# A nanobody against a SiaC family phosphoprotein

The target is a SiaC family regulatory phosphoprotein domain-containing protein from Cytophagales.

Target sequence: MKNIFLEETDDGPQLNFNFNDGVFEVKGTSMPEHPDEYYREVLTHLQIYVDDPTASKTTMVFKFLYFNTGTNPIIMRLLETLEKLMDKSHKVEVQWVYEHDDMDMKEVGEYFNALTQLDIKLFPIESID

Starting nanobody, numbered sequentially along the chain: QVKLQESGGGLVQPGESLTLSCAVSVRDILSYAMGWYRQAPGKQREMVASIFSRGFALYLDSVKGRFTVSRDNTKNTVKLQMNSLKPEDTAIYYCNAIETGKRNSPQYWGQGTQVTVSS

Predicted structure:
Amino acid sequence: MKNIFLEETDDGPQLNFNFNDGVFEVKGTSMPEHPDEYYREVLTHLQIYVDDPTASKTTMVFKFLYFNTGTNPIIMRLLETLEKLMDKSHKVEVQWVYEHDDMDMKEVGEYFNALTQLDIKLFPIESID
Amino acid sequence: QVKLQESGGGLVQPGESLTLSCAVSVRDILSYAMGWYRQAPGKQREMVASIFSRGFALYLDSVKGRFTVSRDNTKNTVKLQMNSLKPEDTAIYYCNAIETGKRNSPQYWGQGTQVTVSS
């Protein structure tokens, strides 16, 4: 399965999905006009990956600076897809990375943690890039 | 056990404004992230706005700049100010609550209030 790298645009985040290592990263601002189209390839490939994972463990990393509510269903689909790995006793870690003074984005991470069976770990950092 | 009641819907002309209100039957609304969703006939329900306990808000791009969500934590209410209404804003609007201090929190929904924007 090919890795997916999509450069950040004015309205869409960088997507870096390494299926060989089981490390998936979303970074930046997400306000695409058509979120389903922007995320289609990574959602489709992630679904294939979780059915027969090639890595021994899986890490999903969210590094959002901002996103709109159109992105919320995308985040939920990513999390729900990863939940399938729990049924396989596969180790899954989800990281919600936020700038240490961005208490709003921290609270958004807590919101998604409340909506999933996965354990979303909150990681304050100095700067997202 | 959490009950939500929307009010303020109605029939308006394009360019007019409405304010939706959601009364939430909880001891302390600060533990809840609140949201407004809408569903037009034949369409999927979509999140229009969400507001977190500290007052931070997220919006759907098509309503950003026109709609404002706010919360009054002393009255346990959430409001959606809808300005410059368009026919495409016609939908049933639902209030939503999720307790954020827990995992796998249930989502609570109101029964909805109809907003109709006619030409």

Nothing here was measured: the structures and all effects on binding are computational predictions.

## CDR2 and the CDR3 backbone

The first design makes two mutations in the starting nanobody, our baseline: F56→L and S105→Y. F56, in CDR2, rests against target D104 and V108, while S105, in CDR3, forms a main-chain hydrogen bond with target A114. The design ranks far lower, with no reliable binding mode. Leucine may cover too little surface, or tyrosine may crowd the closely paired backbones.

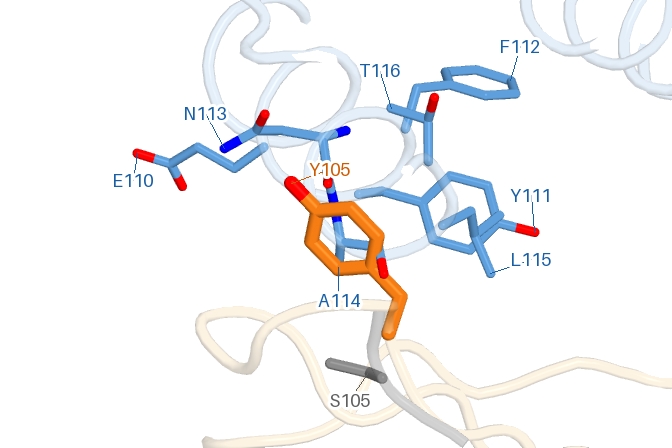
S105→Y overlaid on the baseline pose near target A114, with the old side chain gray, the new one orange and target residues blue. Throughout, dashed lines are the polar contacts of just the one model drawn; the text counts only contacts that most of the models share.

Next, F56→L and S105→F come with Y59→R, at a CDR2 residue whose backbone bonds to that of target T69. This too comes out far behind in the prediction, and the complex is uncertain. Removing the hydroxyl at 105 brings no rescue, though the companion mutations cloud the comparison.

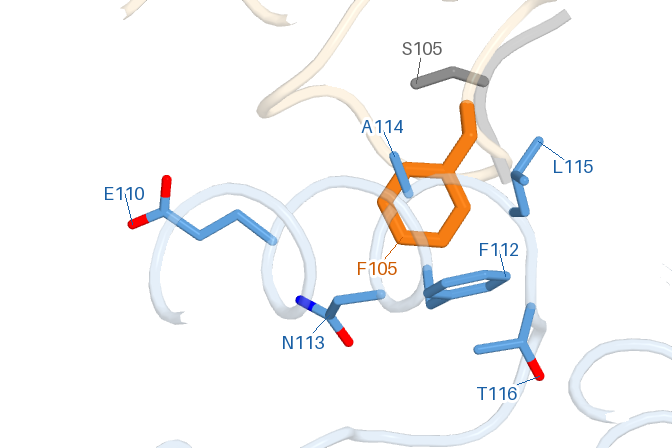
S105→F overlaid on the baseline pose beside target N113, A114 and L115.

Within CDR3 alone, S105→W is paired with K102→I, where the lysine only grazes target N113 and A114. The result is expected to be a much weaker binder and has no dependable pose. F56 is intact this time, which strengthens the suspicion that 105 has little room for a ring.

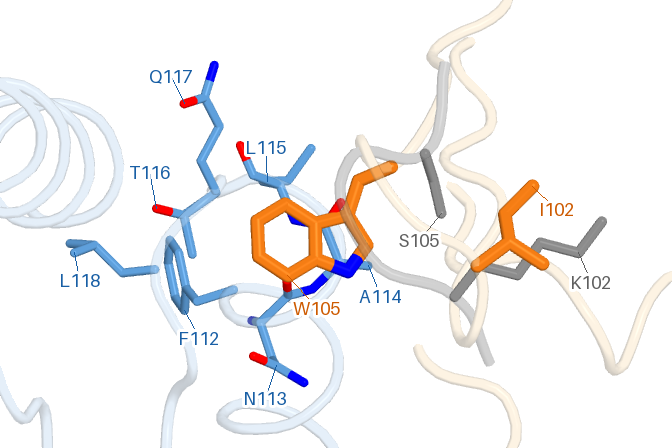
S105→W and K102→I overlaid on the baseline pose along target F112 to L118.

## CDR2 and the helix around target E107

The next design combines S53→T, R54→G and L58→F. S53 hydrogen-bonds to target E107, and L58 lies against target Y66 and F67. R54 touches target M103 and E107, forms a salt bridge with D104 and bonds to E107 through its backbone. Binding is predicted to be much weaker. G54 keeps only the backbone bond, T53 hardly reaches E107, and F58 shifts onto target F67, N68 and T69. Nanobody Y37 gains a hydrogen bond to target Y111, but M47 and Y59 lose theirs to target T69, suggesting that the binder sits differently.

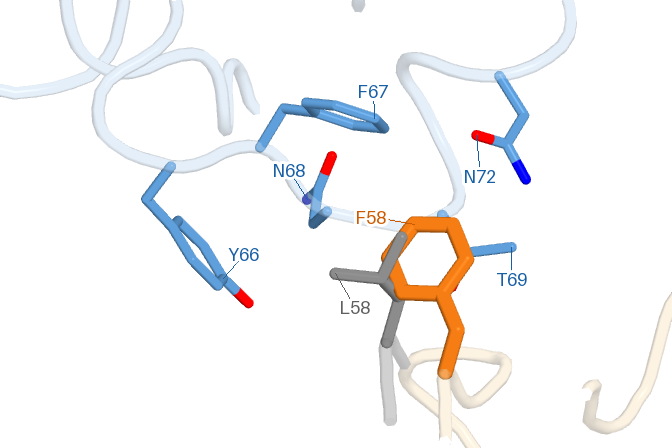
L58→F beside target Y66, F67, N68 and T69.

S53→T is then tried with F56→W, enlarging the residues that meet target E107 and the D104/V108 patch. It ranks far below the baseline. T53 preserves the hydrogen bonding, but W56 retains only V108, and nanobody M47 again loses its bond to target T69. The added bulk may displace CDR2.

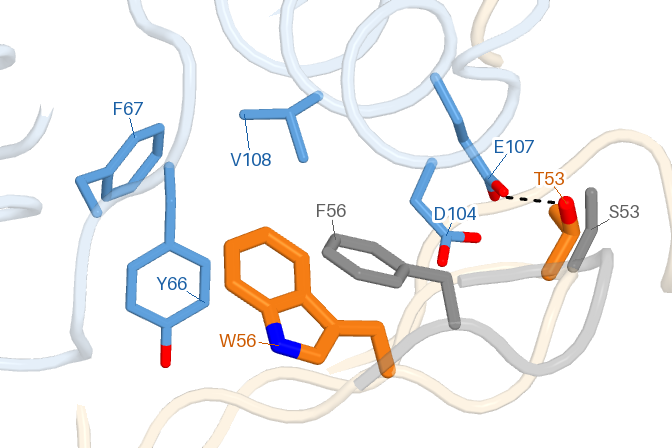
F56→W and S53→T with target D104, E107 and V108.

## Position 52 and the CDR3 contacts

F52→Y alters the CDR2 ring lying across target E107, V108 and Y111, and Q107→H alters a CDR3 residue touching target L115. This design is predicted to bind much more tightly and becomes the baseline. Both new residues keep the same partners, so the contacts do not explain the gain. Tyrosine may suit a partly polar surface, and histidine may offer leucine a flatter face, but neither is tested alone.

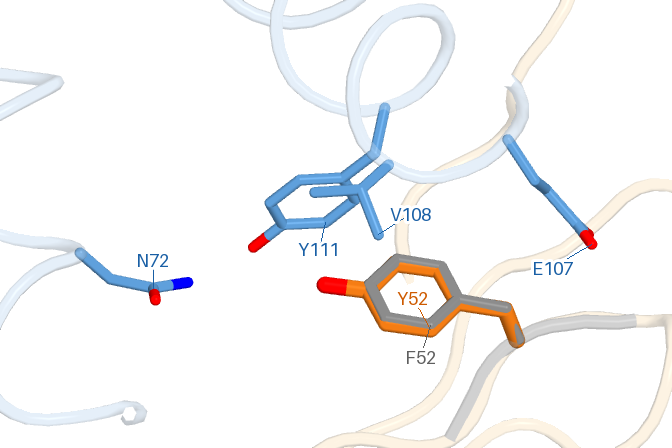
F52→Y against target E107, V108 and Y111.

On this background, L58→F, at the contact with target Y66 and F67, is combined with R103→A. The CDR3 arginine here hydrogen-bonds to target N113 and the backbone of T116, Q117 and L118, and forms a salt bridge with D119. The pair is predicted to be strongly deleterious, leaving no trustworthy pose. Alanine cannot supply that polar network, although F58 may also contribute.

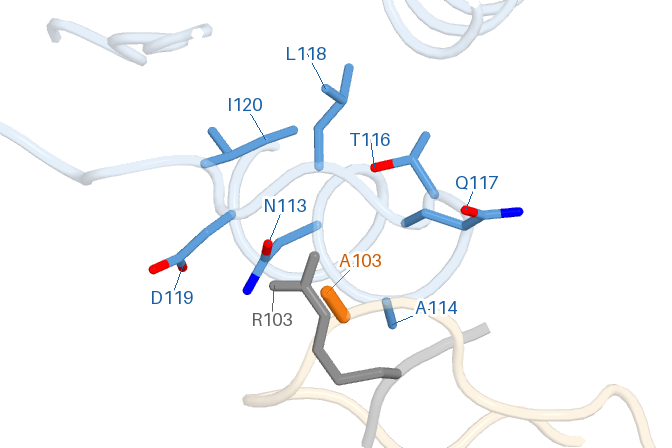
R103→A near target N113 and T116 to D119.

Y52→F restores the original ring over target E107, V108 and Y111, alongside K102→T at a residue that just brushes target A114. The design ranks much lower. F52 keeps its partners and T102 stays peripheral, while nanobody K64 loses a hydrogen bond to target Y66 and D61 packs less against target N68. The missing hydroxyl is a candidate cause, though no hydrogen bond to the target is seen for it.

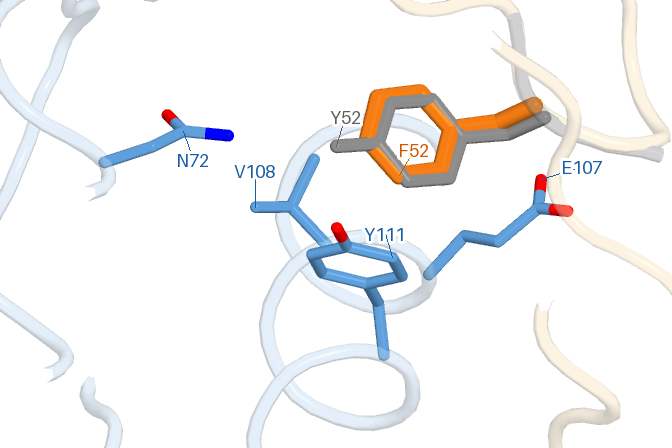
Y52→F with target E107, V108 and Y111.

Three CDR2 mutations follow: Y52→N, R54→H and F56→L. The old residues together cover target D104, E107, V108 and Y111, with R54 making the salt bridge to D104. A much weaker binder is expected, and its placement is unresolved. Losing both large rings and the arginine probably strips too much from this helix face.

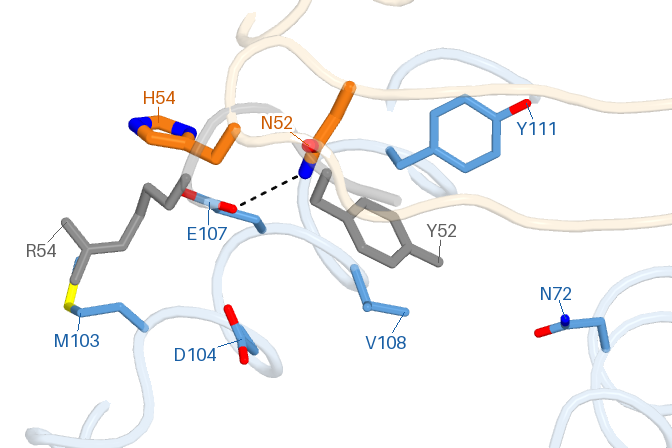
Y52→N and R54→H facing target D104, E107, V108 and Y111.

Another design pairs Y52→F with I98→L, in CDR3, where the isoleucine sits against target Y111 and L115. It comes out behind in the prediction. Both positions keep their partners, and the bond from nanobody K64 to target Y66 again disappears. Both reversions retain H107 yet rank lower, which points toward tyrosine at 52, though each carries a second mutation.

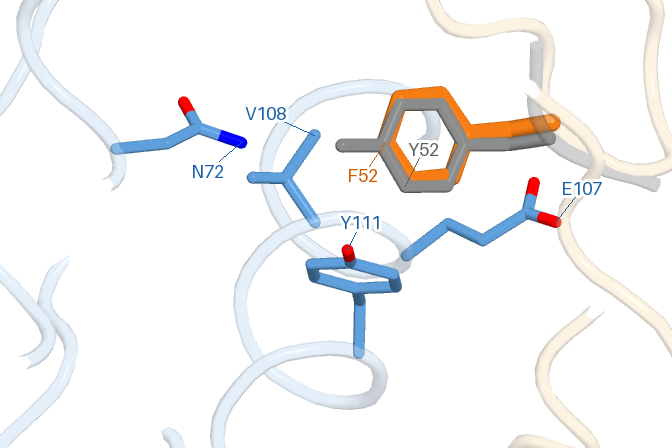
Y52→F beside target N72, E107, V108 and Y111.

## Around target Y111 and A114

Now come A33→P, E99→Q and N104→L. A33, in CDR1, touches target Y111, and E99 only skims target A114. N104 pairs its backbone with A114 and meets target Q117 through packing and a hydrogen bond. This design ranks higher, and all three mutations enter the baseline. L104 keeps the backbone pairing and trades the Q117 bond for packing against T116 as well as Q117, while P33 and Q99 keep their predecessors' partners. Broader packing, a stiffer CDR1 or less negative charge near an acidic target could each help. The bond from nanobody K64 to target Y66 is lost here too, so it seems dispensable.

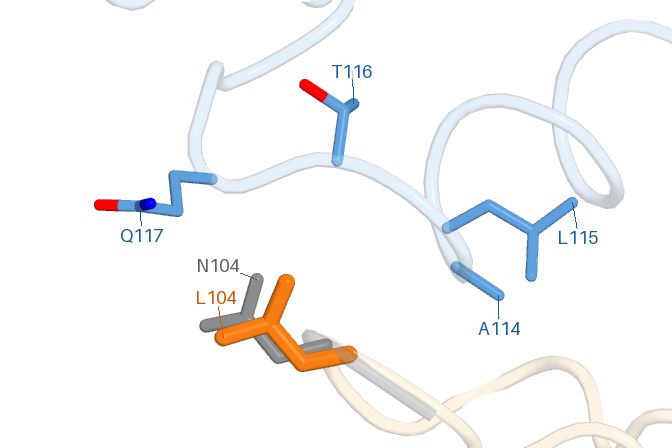
N104→L alongside target A114, L115, T116 and Q117.

S53→K and S105→I replace the serines that bond to target E107 and A114, respectively. The design is predicted to bind far more weakly and has no convincing pose. Lysine complements glutamate in charge but may be too long for this spot, and branched isoleucine could crowd the backbone pairing much as the rings might.

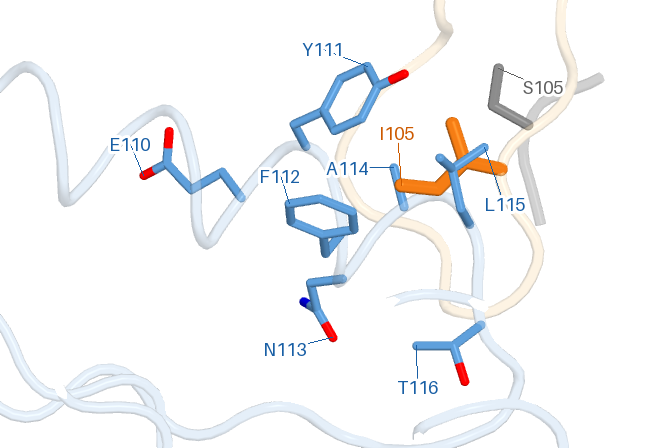
S105→I overlaid on the baseline pose near target Y111, A114 and L115.

## The CDR2 flanks and the two arginines

S50→N, F56→L and A57→P are made together. S50 and A57 lightly touch target T69 and Y66, respectively, while F56 covers target D104 and V108. The combination ranks far lower. L56 loses V108, P57 has no consistent partner, and N50 only grazes target Y111. Reduced hydrophobic cover is a plausible cause, as is proline distorting the strand.

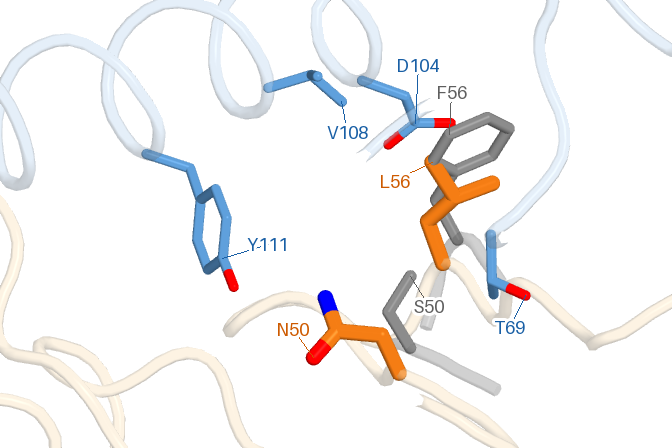
F56→L and S50→N with target T69, D104, V108 and Y111.

S50→H, at that light contact with target T69, accompanies R103→M, where the arginine now bonds to the backbone of target Q117 and L118. The prediction puts this design far behind, without a credible complex. Methionine is long but, like alanine, cannot donate side-chain hydrogen bonds. Histidine may also be too bulky at 50.

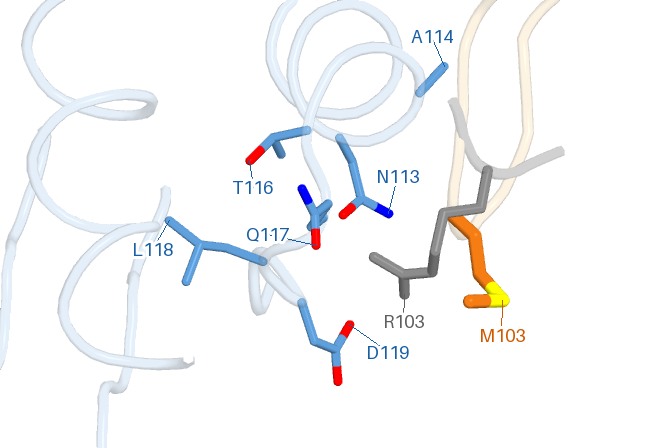
R103→M overlaid on the baseline pose near target Q117, L118 and D119.

R54→K changes a residue that in this baseline simply rests on target M103, and I98→V shortens the contact with target Y111 and L115. The pair is predicted to be about neutral, so the baseline stays. V98 keeps both partners, while K54 only brushes target E107. Both positions appear to tolerate these conservative changes.

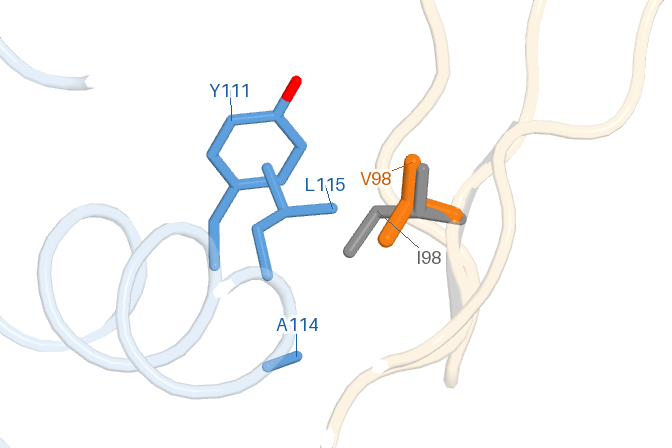
I98→V next to target Y111, A114 and L115.

## What the target asks of a binder

The best design carries A33→P, F52→Y, E99→Q, N104→L and Q107→H. It ranks far above the start, with a confidently predicted interface.

Final sequence: QVKLQESGGGLVQPGESLTLSCAVSVRDILSYPMGWYRQAPGKQREMVASIYSRGFALYLDSVKGRFTVSRDNTKNTVKLQMNSLKPEDTAIYYCNAIQTGKRLSPHYWGQGTQVTVSS

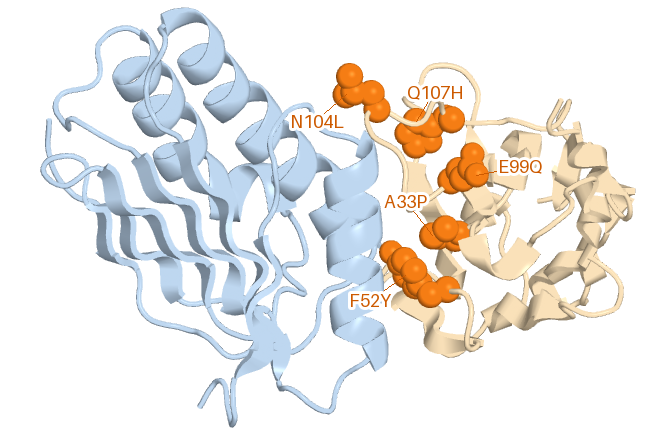
The final complex, with the target pale blue, the nanobody pale orange and the mutated side chains as orange spheres.

The predictions favor aromatic cover on the target helix from D104 to Y111, with tyrosine at binder position 52 and phenylalanine at 56, plus a small hydrogen-bonding serine at 53 for target E107. Target Y111 and L115 take compact side chains: P33, isoleucine or valine at 98, and H107. Binder L58 covers target Y66 and F67, while the backbones of M47, Y59 and L60 hold target T69.

In CDR3, the favored arrangement keeps L104 and a small S105 paired with the backbone of target A114, and R103 donating hydrogen bonds to the loop beyond. The predictions argue against bulk at 105, larger residues at 50, 53 or 58, resizing F56, and a nonpolar residue at 103. Because every design changes several positions, these preferences are inferred from combinations.